The starting design is a 63-residue minibinder that lays a small β-sheet against helices and loops of its target, the tryptophan synthase alpha chain from Flavobacteriales.

Target: MNTLDQLFKHKKNNLLAIYFTAGYPKLDDTPKIIKALEKSGSDLIEVGIPYSDPLADGSVIQKTSEQALKNGLTIDVLFQQLASVQPLQTPILLMGYYNQLMKYGLEKFLQNCKKTNVSGLIIPDMPVEIYQEQHQAMFEAYDQKVVFLVTPKTSEERAQKLIDGTTGFVYIVSNSATTGTSNSAYNESFLKRIKEKQLSKPSLVGFGIATATDYQKATKFANGAIIGSAFLKMLGESENLDQAIEQFIYSIKTKEA

Starting design: MVYKIPDGYEVEIFKIDEDIYAQISKNGKPILFIPMIDPEKVKNMSEEELADLGWKLYKKWKD

Here is the predicted structure of the unmutated complex.
Amino acid sequence: MNTLDQLFKHKKNNLLAIYFTAGYPKLDDTPKIIKALEKSGSDLIEVGIPYSDPLADGSVIQKTSEQALKNGLTIDVLFQQLASVQPLQTPILLMGYYNQLMKYGLEKFLQNCKKTNVSGLIIPDMPVEIYQEQHQAMFEAYDQKVVFLVTPKTSEERAQKLIDGTTGFVYIVSNSATTGTSNSAYNESFLKRIKEKQLSKPSLVGFGIATATDYQKATKFANGAIIGSAFLKMLGESENLDQAIEQFIYSIKTKEA
Amino acid sequence: MVYKIPDGYEVEIFKIDEDIYAQISKNGKPILFIPMIDPEKVKNMSEEELADLGWKLYKKWKD
């Protein structure tokens, strides 16, 4: 059973996923961050492959990608690092862009994902129709889940196609630019509409999740939340990654314990 | 429809909702997936014109 399926079978609520950029802050930090996240109780780890033009990323993620590329991060280096952290119980997803993965060689990429215990992929710019028509059989052969994004701007028909095609979880994008603005009311309305669909598939809310309060709100509407930019900012300011990561996870979860 | 180009290249046009893409393949393997982002330029093009544009964009991208 794929490790992502095992996670969702055993834990239905209050899931916490953490996103970070491979090769950031330093090239060799990636294995340390992964192990610290597992030790600190992150339920799911999303590792971003740095790319020079990430269309769906926020400004913090773009800057960390630029630094990671300057640090020497490549897809082959990432797979070496992923091999070095095994055995790992916490599911890992990789986030990458379609042409980036195609240039590497998509089957080679999926084969290496299987060899290094990756559970699935987030490919924001790959249309679900292209996945289903051209790639689904290969993803299944290498035991890789796929995650599609649904946003407030996504039409109802498009959203249903994305939900139907997702084999991992539905990634619900929050468009909140700041906490406590009129955008917060818009995000709650969208999150409510998604919850009312009573999805048969797991869902996580991402983008704009920064605090324990944001996390708690997200878990009322979905199975959990994804935190990225706030975590990356903390990494950039930290001298002791193990302590900083533990404290970050604790600060997000303590109001629930 | 697949549009054949010399040296084993092919271009296929995908229309997904309101978006238009050109997929470039070499020897039957997809190598690039190009979003056609200029709506004024592309809205009245035939598939053959879109495929030609996609091929020109690919050649420019390689440079």

The binder's F14, I16, Y21 and F33 cover a hydrophobic patch formed by the target's Y98, P127 and I130. The binder's L32 rests on target N99, which also hydrogen-bonds to the backbone of F33. Around the edge, binder Q23 hydrogen-bonds to target Q134, and binder D17 pairs with target R158.

All structures and effects on binding here come from a prediction model, not from measurement. Each design is compared with its parent, the best design so far.

## I16S+L32D

In the binder, I16 on strand 2 touches target P127 and I130, and L32 on strand 4 touches target N99. What happens when both turn polar?

The pair is predicted to be strongly deleterious, and the model cannot place the binder reliably. Lost hydrophobic contact is a likely cause, though either substitution could be responsible.

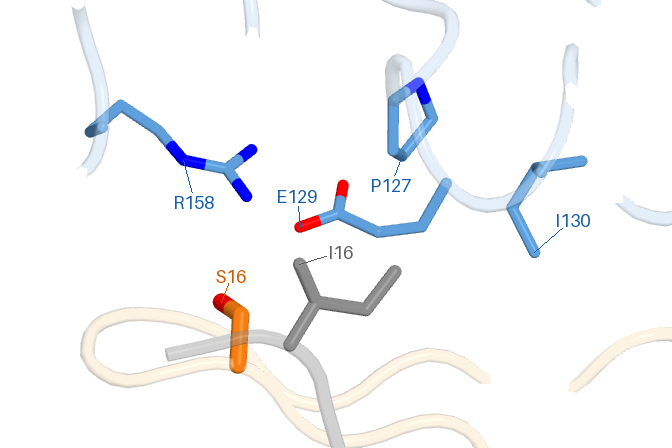
I16S laid onto the parent's pose near P127, E129, I130 and R158, with the old side chain gray, the new one orange and target residues blue. Here and below, any dashes link polar atoms that lie close in one sampled model; the description keeps to bonds found in a majority of the models.

## L32Y

How does an aromatic ring compare with the binder's leucine against target N99?

By the model, this design is more likely to bind, and it becomes the parent. Y32 touches the same asparagine, perhaps offering its flat amide a broader surface.

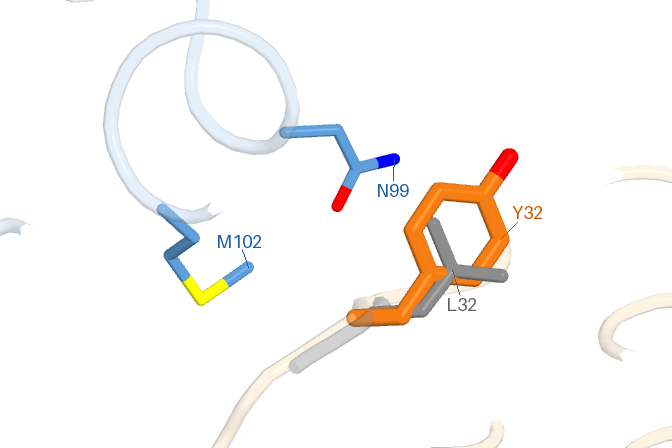
L32Y beside target N99 and M102.

## Y21H

The binder's Y21, on strand 3, leans on target P127. Can histidine do the same job?

The substitution is predicted to be deleterious and is dropped. H21 makes no lasting contact, and binder I16 loses target I130, although binder Q23 gains a hydrogen bond to target Y98. The smaller, more polar ring probably covers the proline less well.

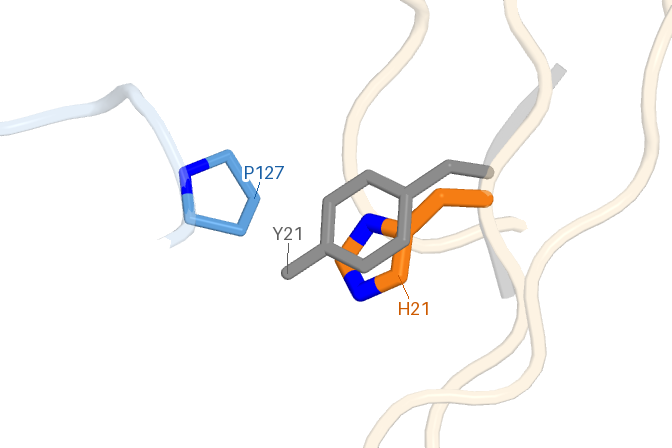
Y21H beside target P127.

## I16A

In the parent, binder I16 contacts target P127, E129 and I130. What if it shrinks to alanine?

The model finds this design far less likely to bind and settles on no dependable pose. Alanine is still nonpolar, so this position seems to need bulk as well. I16 stays.

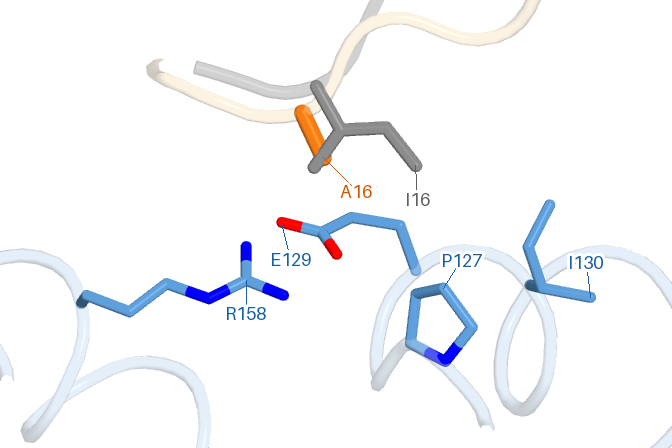
I16A near target P127, E129, I130 and R158.

## F14Y+I16M

The binder's F14 lies on target I130, beside I16 and its contacts with target P127, E129 and I130. How do an added hydroxyl and an unbranched side chain fare here?

Together they are predicted to be strongly deleterious, leaving the binder's placement uncertain. The hydroxyl may be hard to accommodate, or flexible methionine may fit poorly, but this design cannot separate the two.

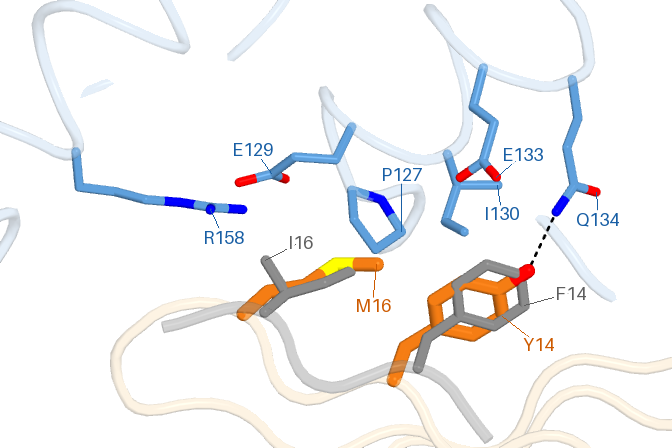
F14Y+I16M near target P127, E129, I130, E133, Q134 and R158.

## Y32A+F33I

Binder Y32 rests on target N99, and binder F33 spans target Y98, P127 and I130. What follows from replacing both rings?

This design is less likely to bind, by the model, so the parent stands. A32 only grazes target Y98 and N99. I33 keeps Y98, P127 and the backbone hydrogen bond to N99, but neither it nor binder I16 now reaches I130. Thinner packing at either substituted position could explain the decline.

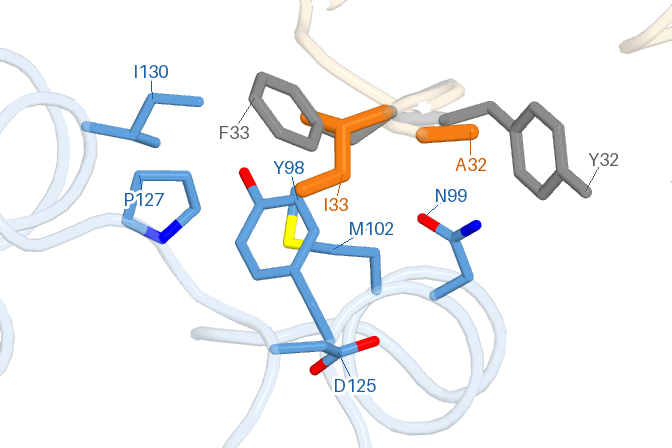
Y32A+F33I among target Y98, N99, M102, D125, P127 and I130.

## F14H+W61Y

Binder F14 touches target I130, while W61, in the binder's second helix, has no regular partner on the target. What do smaller, more polar rings bring?

The pair is predicted to be beneficial, and both are carried forward. H14 still touches I130, and Y61 makes no consistent contact. Histidine may suit a spot bordered by the target's polar E133 and Q134, but the contacts do not explain the gain or show which substitution earns it.

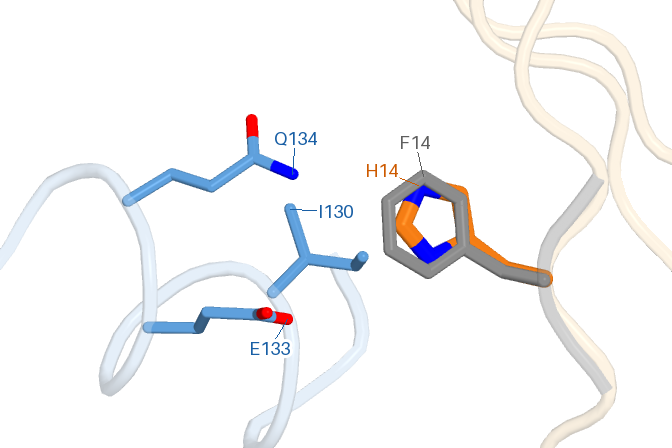
F14H beside target I130, E133 and Q134.

## P30E+F33Y

The binder's P30 brushes target M102 and Q134, and its F33 sits on target Y98, P127 and I130. How does this strand respond to a charge and a hydroxyl?

Binding becomes far less likely, by the model, and no trustworthy pose emerges. Burying a hydroxyl in the hydrophobic patch could be costly, as could trading a rigid proline for glutamate. Neither is kept.

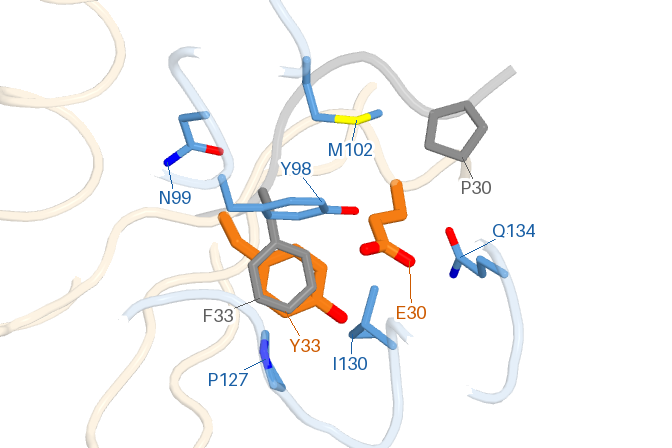
P30E+F33Y near target Y98, N99, M102, P127, I130 and Q134.

## E12R

Binder E12 lay near target E133 in the starting design and has no stable contact in the parent. Does reversing its charge matter?

The reversal is predicted to be beneficial and joins the parent. R12 forms a salt bridge with E133, so the gain plausibly comes from facing an acidic part of the target with a positive charge.

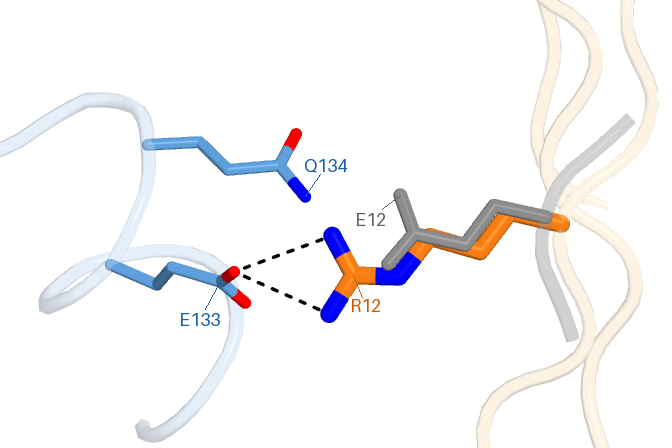
E12R beside target E133 and Q134.

## D17W+Q23T+P35V+Y61H

The binder's loop residue D17 forms salt bridges with target R158 and K161, though it lies near the like-charged E129. Binder Q23 hydrogen-bonds to target Q134, P35 grazes target L55, and Y61 now touches target P54 and L55. What comes of changing all four?

The model makes this design far less likely to bind, and it is set aside. W17 hydrogen-bonds to target E129 and lies against E157 and R158, while binder T23 and H14 both bond to Q134. However, the salt bridges from position 17 are gone, and V35 and H61 lose hold of the target. These losses probably outweigh the new contacts, though no single substitution can be blamed.

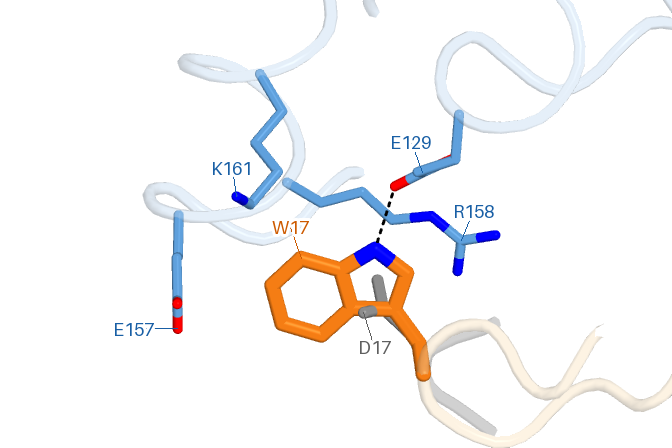
D17W among target E129, E157, R158 and K161.

## Q23N

Binder Q23 reaches from strand 3 to hydrogen-bond with target Q134. What about the same amide, one carbon shorter?

Asparagine is predicted to be deleterious, so glutamine stays. The hydrogen bond survives, and binder D17 is even relieved of its closeness to target E129, so the contacts offer no clear explanation. The shorter side chain may make its bond with poorer geometry.

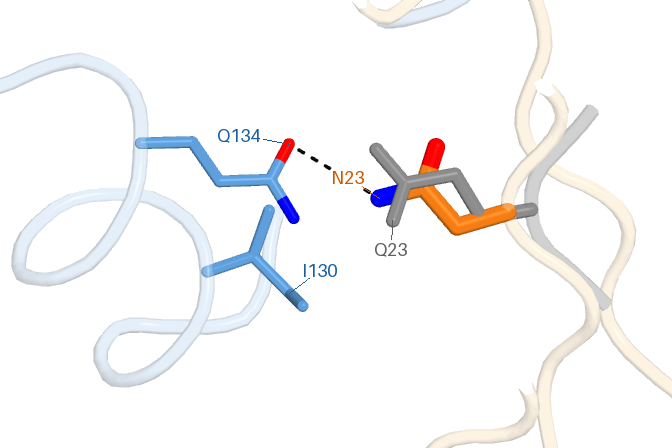
Q23N beside target I130 and Q134.

## I16L+S25F+F33L+M36L

Binder I16 touches target P127, E129 and I130, and binder F33 covers target Y98, P127 and I130. The binder's S25 and M36 have no persistent contacts. How do three leucines and a phenylalanine compare?

This design is more likely to bind, by the model, and becomes the parent. L33 keeps all of phenylalanine's contacts, L16 keeps P127 and E129, F25 skims target Q134, and L36 stays clear of the target.

Elsewhere, binder D17 settles against target R158, Q23 gains a hydrogen bond to target Y98, and P30 meets target M102, while R12 loses its salt bridge. The sheet may be seated more snugly, but the credit belongs to the set.

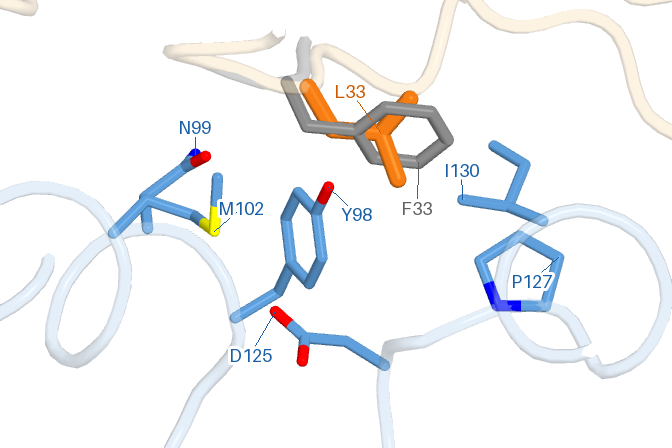
F33L among target Y98, N99, M102, D125, P127 and I130.

## Y32F+I37E+N44K+D63Q

Binder Y32 lies on target N99. In the binder's loops, I37 and N44 have no steady partners, and D63 just reaches target K103. What does changing these four do?

The combination is predicted to be neutral, and the parent is retained. F32 still lies on N99, and the other three make no lasting contact. This suggests that the ring at position 32 matters more than its hydroxyl.

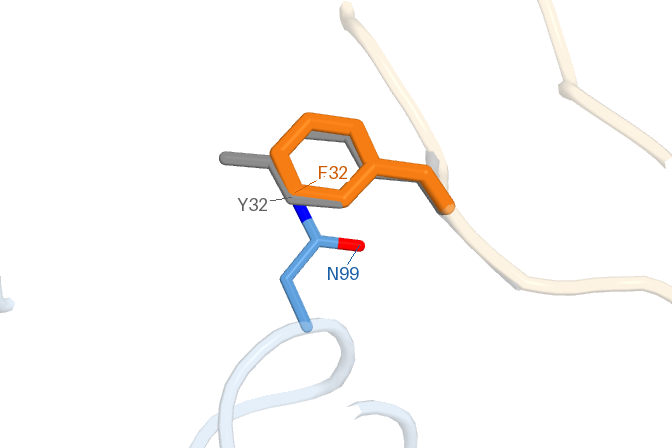
Y32F beside target N99.

## L16F+P30E+L33F+P35Y

In the binder, L16 touches target P127 and E129, P30 touches M102, L33 covers Y98, P127 and I130, and P35 brushes L55. What is the effect of three rings and a glutamate?

They are predicted to be strongly deleterious, and none is kept. Yet F16 adds target I130, F33 keeps leucine's contacts, and E30 touches M102 and hydrogen-bonds to Y98. Y35 loses touch with the target, and binder Q23 loses its bond to Y98.

The contacts alone hardly explain so large a drop. Crowding or the loss of both prolines might, and the earlier design containing P30E also fared badly, again with another substitution alongside.

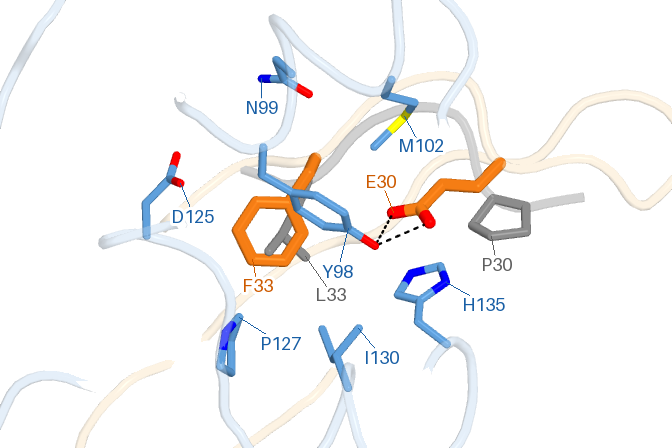
P30E+L33F among target Y98, N99, M102, D125, P127, I130 and H135.

## L33S+K62E

Binder L33 fills the patch of target Y98, P127 and I130, while binder K62, in the second helix, lightly touches target K103. How do serine and glutamate serve there?

By the model, this design is far less likely to bind. S33 keeps Y98 and the backbone hydrogen bond to N99 but loses P127 and I130, and E62 finds no steady partner. Uncovering the hydrophobic patch is the likelier cause, although the substitutions are not tested separately.

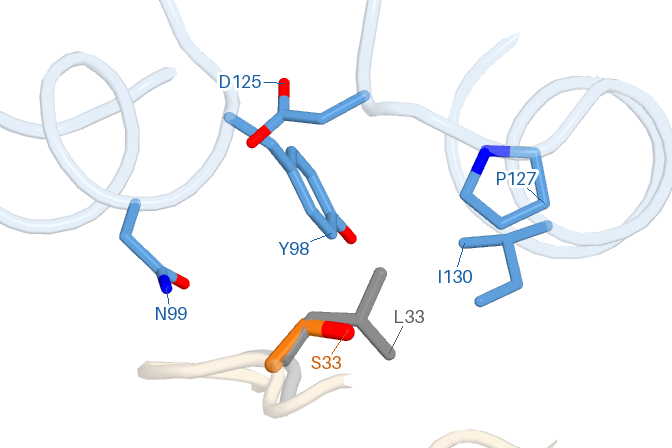
L33S near target Y98, N99, D125, P127 and I130.

## What the target wants

The best design carries E12R+F14H+I16L+S25F+L32Y+F33L+M36L+W61Y. The model places it confidently and finds it far more likely to bind than the starting design.

Final design: MVYKIPDGYEVRIHKLDEDIYAQIFKNGKPIYLIPLIDPEKVKNMSEEELADLGWKLYKKYKD

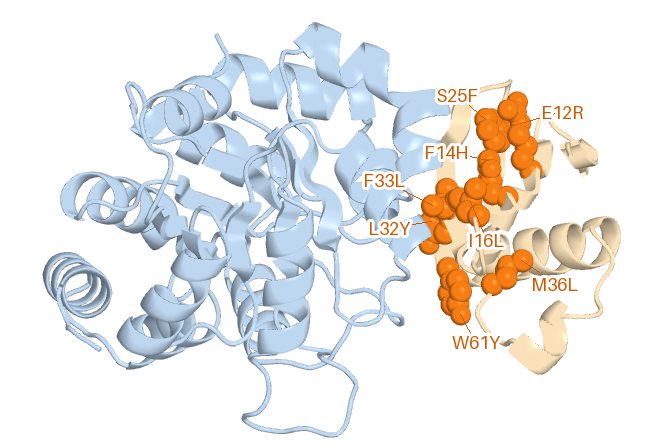
The final complex, with the target pale blue, the binder pale orange and side chains that differ from the start as orange spheres.

The predictions favor hydrophobic cover over the target's Y98, P127 and I130. On the binder, that means leucine or isoleucine at 16, tyrosine at 21, and leucine or phenylalanine at 33, whose backbone bonds to target N99. An aromatic ring at binder position 32 suits N99, and histidine at 14 is compatible with I130.

Around this core, they favor binder Q23 reaching target Y98 and Q134, and D17 facing target R158 and K161. Arginine is preferred to glutamate at binder position 12, although its salt bridge is absent from the final design. The binder's P30 and Y61 add contacts with target M102 and P54.

The clearest things to avoid, by the model, are shrinking binder position 16, putting histidine at 21 and shortening Q23. Polar side chains at 33, glutamate at 30 and the loss of D17 also look risky, though each appears only alongside other substitutions.